The binder covers a largely helical surface of its target, a bacterial HicA family toxin from an addiction module. A small hydrophobic patch lies in the middle of this surface, with arginines to one side and a mix of polar and charged residues to the other.

The target sequence is: MPSIPRRVIEASLLIKGFVKEDGTHHCYFHHEYKGKRTGSYTYTSHGSGFKEYDDNLLNQMKKQLRLKRFGEVRDLLKCPMTKDLYNEKLREDGLID

The starting design is a 91-residue minibinder: NRLRREYREFSRRMYRLFQEEFGGEASERQYREFYRIVADLFPVYRQFLEELRSKVRSREYREEMERQKRKYMRQLEEELREELRELRAAQ

Modelled complex:
């Protein structure tokens, strides 16, 4: 599969219910639902070596995002998974109310 | 049509930031990278607009829709500024 640019990942997370927490070496994105952190998160690395995310890097995010399938990782970090659909997936898995 | 109007508005706002950072002294490489950034970000912005529109049910929510658009655009502009600084610094 084609790589996903870091800028697309970051922009997508911001519309999917994640709140950015910028740091020195990493930028963290924490998922929130009804104003509370749900425990899902991921991060991106600063620097020129991490401007594109290939399937290997994206697959490492799967557990952090608490998704079952790699295809869902790509759907969330790009399209078509919406904020509401991601919330429903977490609810179906018993991770949020 | 709405898609073309949305792209023009998005591109114009992003280009304003590009001009602020480079003044008109950008190289051809820097212009190419800028438009690559725009091409990457516009589909995400459009997804946001489509989702926002699906939730607006009345005229009373028009102001809230505009507030959410401004908030997201500011976030994208901050990300773009950082990327443009990196682009300028690259030799």
């Amino acid at each position: 599969m084609p790589s996903i640019p870091r800028r697309v990942i970051e922009a997508s997370l911001l519309i999917k219910g994640f709140v950015k927490e910028d740091g020195t070496h990493h930028c963290y994105f924490h998922h929130e639902y009804k104003g509370k952190r749900t425990g899902s998160y991921t991060y991106t690395s600063h620097g020129s070596g991490f401007k594109e995310y290939d399937d290997n890097l994206l697959n490492q995010m799967k557990k952090q995002l608490r998704l079952k399938r790699f295809g869902e990782v790509r759907d969330l970090l790009k399209c078509p998974m919406t904020k509401d659909l991601y919330n429903e997936k977490l609810r179906e898995d018993g991770l949020i109310d | 049509n709405r898609l073309r109007r949305e792209y023009r508005e998005f591109s114009r706002r992003m280009y304003r930031l590009f001009q602020e950072e480079f003044g008109g002294e950008a190289s051809e490489r820097q212009y190419r990278e800028f438009y690559r950034i725009v091409a990457d970000l516009f589909p995400v912005y459009r997804q946001f607009l489509e989702e926002l529109r699906s939730k607006v049910r009345s005229r009373e929510y028009r102001e809230e829709m505009e507030r959410q658009k401004r908030k997201y655009m500011r976030q994208l502009e901050e990300e773009l500024r950082e990327e443009l600084r990196e682009l300028r610094a690259a030799q």

All the structures and outcomes here are computed, with each change judged at a predicted interface and nothing measured in an experiment.

The binder uses its second and third helices. At the start, its I37, D40, L41 and E83 gather around target R7, while its V44, Q47, F48, Y72 and Q75 cover the patch around target A11, L14 and I15. Farther along, binder E51 and K55 reach target T82 and D84. Each variant is made from the best design so far, called the parent, and compared with it. A change is carried forward only when the variant improves on the parent.

Q47N, in helix 2, is predicted to be deleterious. The parent's glutamine rests against target I15, whereas asparagine, one methylene shorter, only brushes target K16, K78, P80 and M81. Binder E51 gains a hydrogen bond to the backbone of target D84 but also comes near its negative charge, and binder Q75 leaves target L14. Poorer coverage of the hydrophobic patch is a plausible cause.

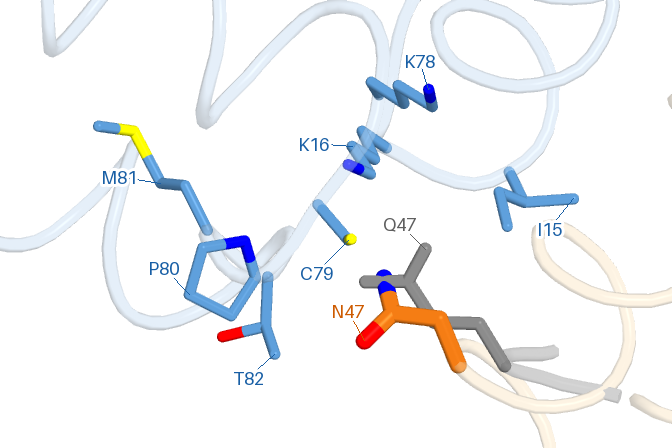
Q47N with the old side chain in gray, the new one in orange and target residues, including I15, K16, K78 and P80, in blue. The close-ups each come from a single predicted structure, whose polar contacts are dashed; a bond that most other predictions lack is treated as absent in the text.

With E79V, in helix 3, predicted binding is stronger. The glutamate forms a salt bridge with target K20 but also sits close to target E10. Valine gives up both the attraction and the repulsion and lies against target R7. New salt bridges also link binder E83 to target R6 and K51, and binder E86 to target R6. The gain may come from replacing a conflicted charge with a nonpolar group that suits arginine's aliphatic stem. This variant becomes the parent.

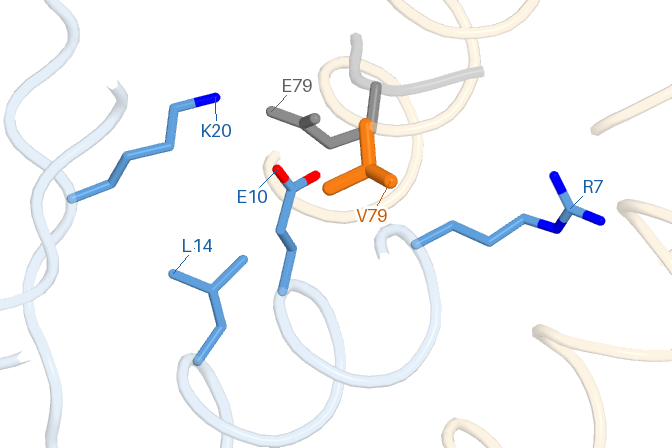
E79V beside target R7, E10, L14 and K20.

Q47V weakens predicted binding. Like asparagine, valine loses the contact with target I15 and only grazes target K16 and the loop from K78 to T82. Binder E83 also loses its salt bridges to target R6 and K51. Since a polar and a nonpolar replacement both fall short, glutamine's length is probably part of what matters.

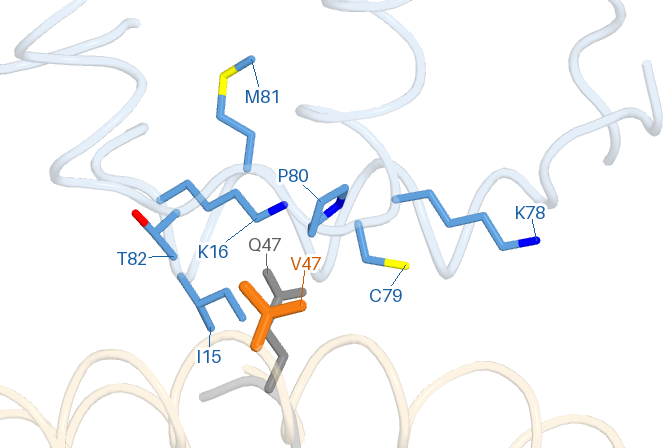
Q47V with target I15, K16 and the loop from K78 to T82.

The change D40E is predicted to be deleterious. Aspartate fits against target R7 and V8 while forming a salt bridge with R7. Glutamate keeps the bridge but loses the close fit to both residues. Charge alone is apparently not enough here, and the shorter side chain seems to suit the spacing.

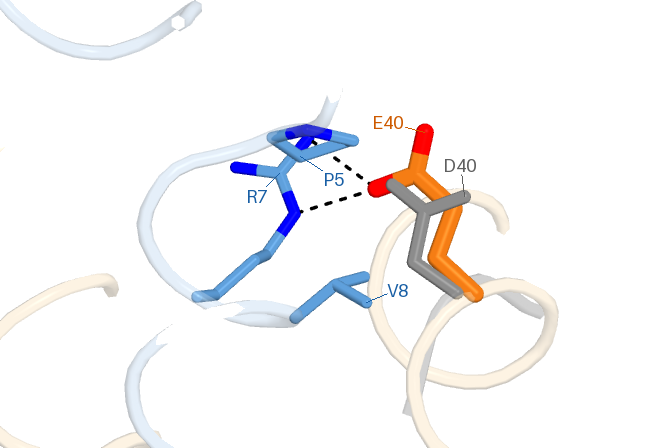
D40E next to target P5, R7 and V8.

F48G is predicted to be beneficial. Phenylalanine leans on target I15, which glycine hardly reaches, and the contacts of binder Q47 with target I15 and binder Y72 with target L14 also go. In exchange, binder E51 gains hydrogen bonds to target T82 and the backbone of K83 and D84, and binder K55 is no longer near the like charge of target K83. Glycine usually costs helix stability, but removing the ring may let this end of helix 2 settle against the target. F48G is carried forward.

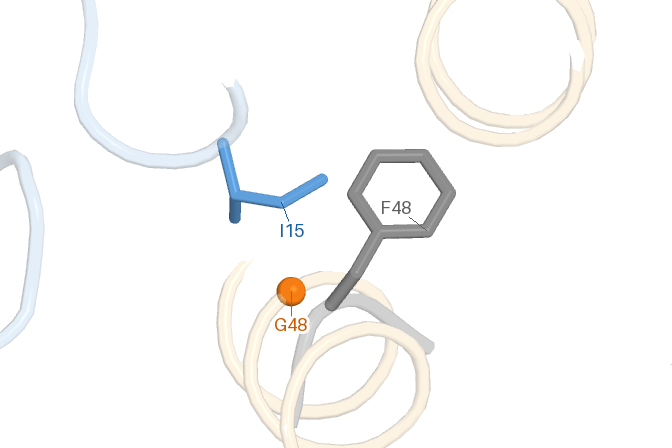
F48G opposite target I15.

Combining Y72F with V79P makes predicted binding much weaker. Phenylalanine stays on target I15 but lacks the hydroxyl for the hydrogen bond that binder Y72 now makes to target K83. Proline touches target L14, where valine touched target R7. Proline cannot donate a backbone hydrogen bond and may distort helix 3, which makes it the likelier culprit, although this variant does not separate the two changes.

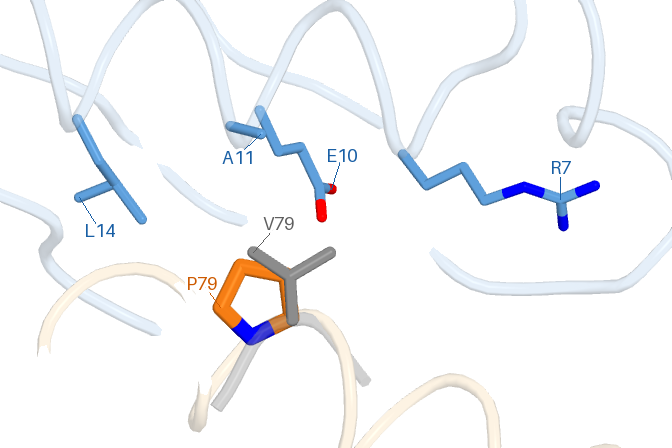
V79P among target R7, E10, A11 and L14.

V44A is predicted to be neutral. Valine contacts target A11, S12 and I15, while alanine retains only A11. The position faces the middle of the patch, yet the extra reach of valine appears dispensable. The parent keeps V44.

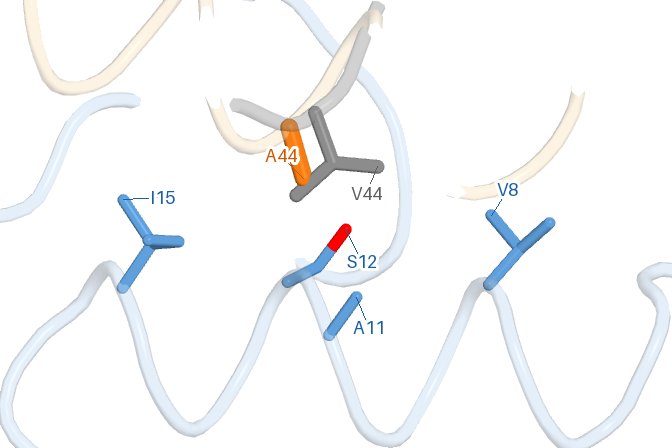
V44A facing target V8, A11, S12 and I15.

Reversing a charge with E51R leaves predicted binding about the same. Glutamate's hydrogen bonds to target T82, K83 and D84 disappear. Arginine still lies against K83 and D84, forming a salt bridge with D84 but meeting a like charge at K83. Elsewhere, binder Q47 gains a hydrogen bond to the backbone of target K78, and binder Y72 loses its bond to target K83. The gains and losses seem to cancel.

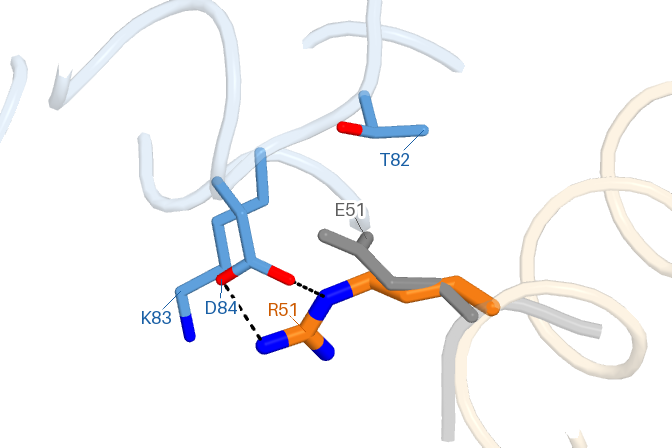
E51R alongside target T82, K83 and D84.

E51D together with R53Y is also predicted to be neutral. Aspartate touches target T82 and remains near the charge of D84, without glutamate's hydrogen bonds, and binder Y72 again loses its bond to target K83. Binder position 53 has no consistent target contact as either residue. The E51 hydrogen bonds thus look replaceable, a reason for caution in using them to explain F48G.

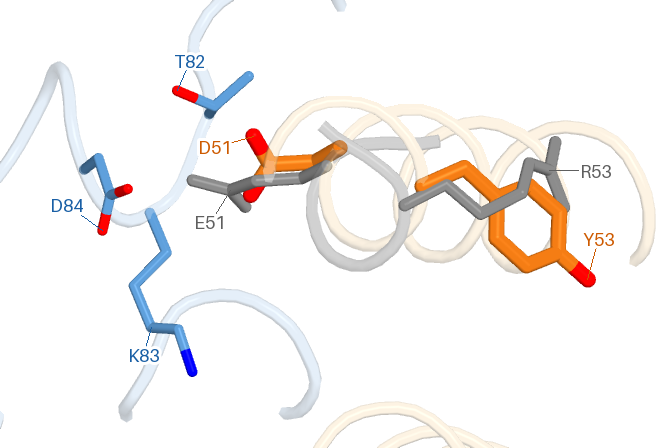
E51D and R53Y, shown with target T82, K83 and D84.

The pair Y61D and E86Y strengthens predicted binding. Binder position 61 makes no lasting contact with the target before or after. At binder position 86, a salt bridge to target R6 gives way to a ring that lies against target R6 and G47, with a hydrogen bond to the G47 backbone. Binder E82 also gains a hydrogen bond to target H46. The visible differences center on the tyrosine, but that does not establish which change is responsible. Both enter the parent.

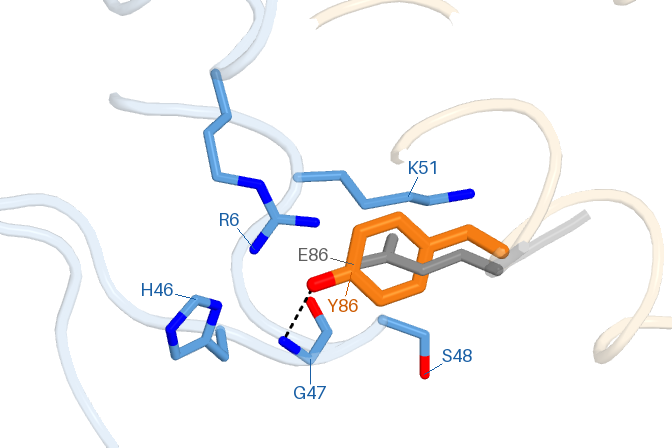
E86Y near target R6, H46, G47, S48 and K51.

The reversion Y86E, which leaves D61 in place, is predicted to be neutral. Glutamate replaces the tyrosine's contacts with salt bridges to target R6 and K51, and the bond from binder E82 to target H46 is lost. Tyrosine therefore cannot take sole credit for the preceding gain. Y61D may contribute, though the contacts do not show how. Y86 stays in the parent.

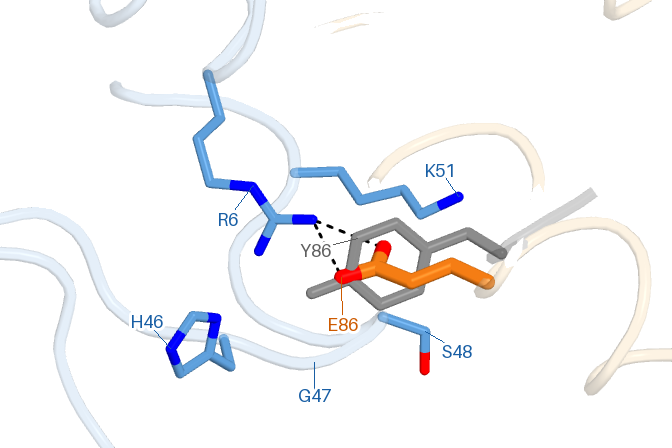
Y86E with target R6, H46, G47, S48 and K51.

Predicted binding is weaker with D40M. Methionine touches target P5, abandoning aspartate's salt bridge to R7 and its fit against R7 and V8. Binder Y86 also loses target G47, and binder E82 loses target H46. Taken with D40E, this suggests that the position needs both a negative charge and a short side chain.

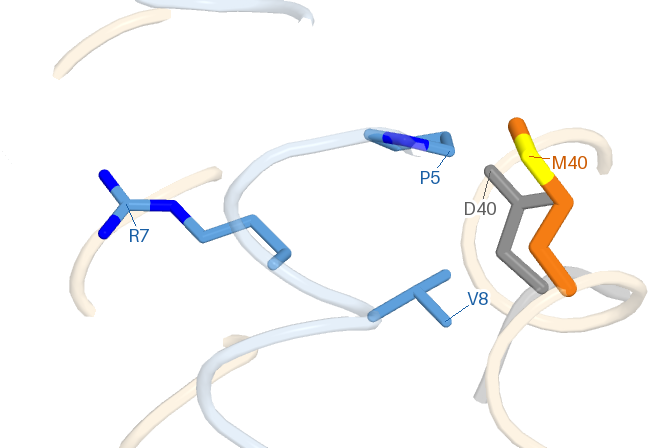
D40M beside target P5, R7 and V8.

R36I makes little difference to predicted binding. Both side chains only skim target R7, and binder E82 loses its hydrogen bond to target H46. Removing a positive charge near an arginine might be expected to help, but this position is probably too peripheral to matter.

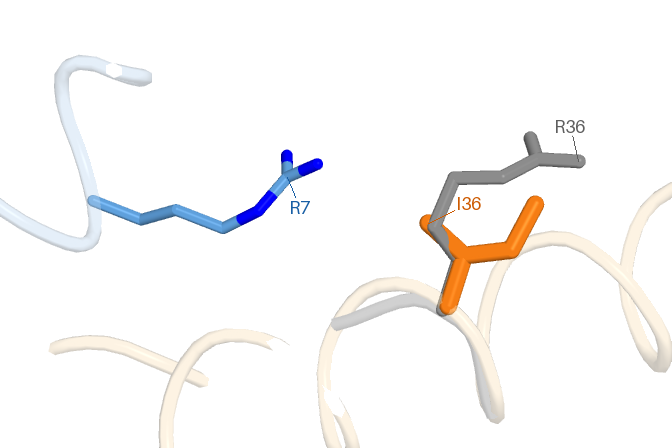
R36I and target R7.

Q75M is predicted to be neutral. Methionine rests on target L14 just as glutamine does. Binder V79 picks up target A11, while the bond from binder E82 to target H46 drops out. Glutamine's own methylenes may already provide the nonpolar contact that L14 can use.

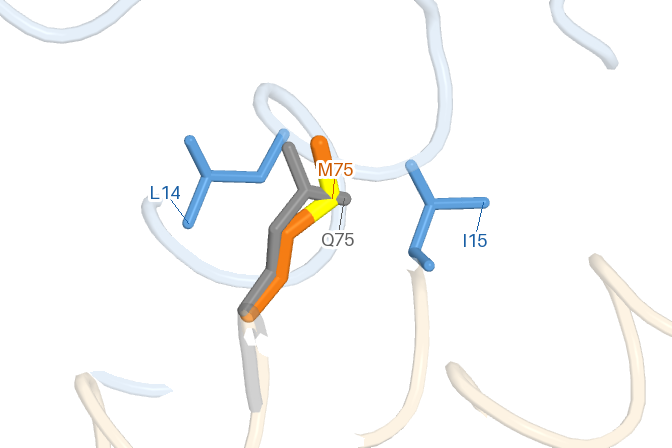
Q75M next to target L14 and I15.

When L76F and Y86Q are made together, predicted binding is essentially unchanged. Leucine contacts target A11, and phenylalanine extends that to I15, which binder Q47 also regains. Glutamine gives up the tyrosine's hold on target R6 and G47 and only just reaches target K51. Other losses include binder V79 against target R7 and the hydrogen bond from binder Q47 to the backbone of target P80. Better coverage of the patch may offset these losses, or neither change may matter much.

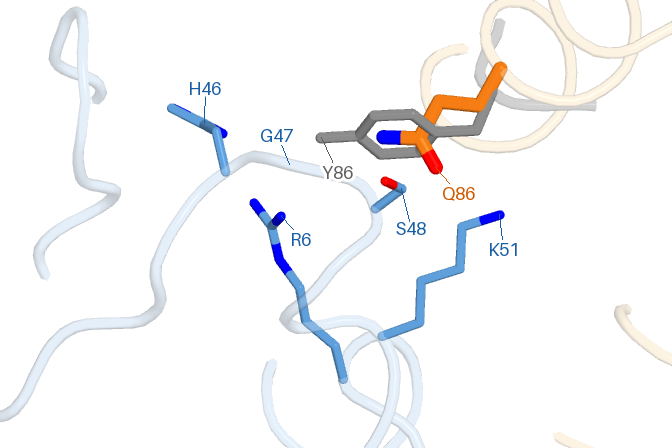
Y86Q near target R6, H46, G47 and K51.

E51N with V79A is predicted to be deleterious. Asparagine touches target T82 and hydrogen bonds to D84, a reduced version of glutamate's network. Alanine loses valine's contact with target R7 and finds no other, and binder V44 and Y72 lose their links to target S12 and K83, respectively. Because binder position 51 tolerates other replacements, V79A is the more likely cause, but it is not tested alone.

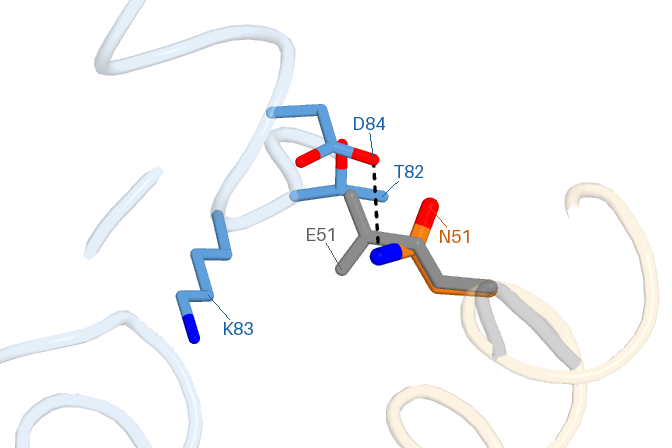
E51N facing target T82, K83 and D84.

For L76M, the prediction is neutral. Methionine keeps leucine's contact with target A11 and adds I15. Binder V79 also reaches target A11, and binder E78 forms a salt bridge with target K20. The contacts do not explain why these additions bring no benefit.

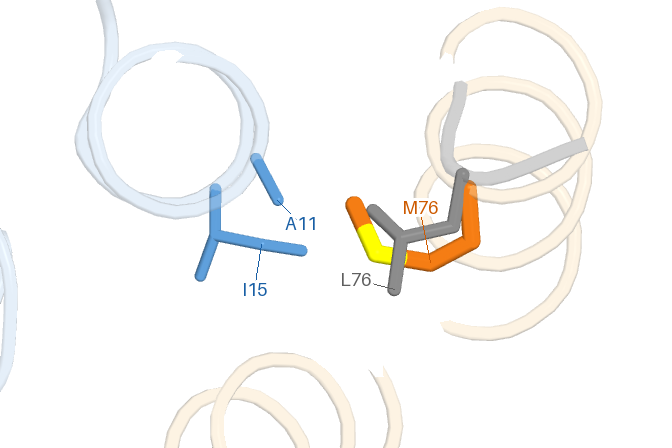
L76M opposite target A11 and I15.

Q75L leaves predicted binding where it is. Leucine sits against target L14, as glutamine and methionine do, with no other contact altered. Extra hydrophobicity at this position appears to add nothing.

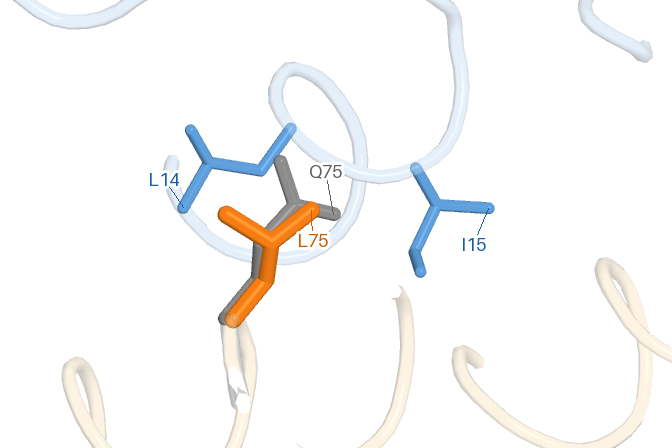
Q75L alongside target L14 and I15.

The best design overall carries E79V, F48G, Y61D and E86Y. Its predicted binding is much stronger than that of the starting design, and its interface is modelled with confidence.

Its sequence is: NRLRREYREFSRRMYRLFQEEFGGEASERQYREFYRIVADLFPVYRQGLEELRSKVRSREDREEMERQKRKYMRQLEEVLREELRYLRAAQ

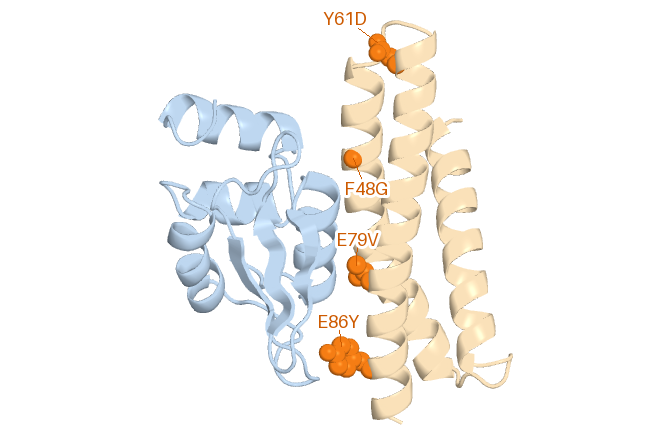
The whole final complex, with the target in pale blue, the binder in pale orange and the side chains that differ from the start as orange spheres.

For a binder to this surface, the predictions favor surrounding target R7 with both acidic and nonpolar side chains. Binder D40 and E83 supply the salt bridges, and I37, L41 and V79 supply the packing, although of these only positions 40 and 79 are varied. Aspartate is preferred at 40 over the longer glutamate or methionine. At 79, valine is preferred over an acid that sits near target E10, and the variants containing alanine or proline, each with a second change, have weaker predicted binding.

Over the target's A11, L14 and I15, the predictions favor fit more than bulk. Binder position 47 does best with glutamine, which in the final model hydrogen bonds to target K16 and the backbone of P80, and position 48 does better with glycine than with phenylalanine. Binder Y72 spans target I15 and K83, though its contribution is not isolated. A small nonpolar residue suffices at binder position 44, and the hydrophobic alternatives at 75 and 76 bring no predicted gain.

The edges are more permissive. Binder position 51 accepts either charge opposite target T82 to D84, and position 86 accepts tyrosine or glutamate beside target R6 when binder D61 is present. What the predictions discourage in the binder is lengthening residue 40, shortening residue 47, keeping phenylalanine at 48 and, most likely, placing proline within helix 3.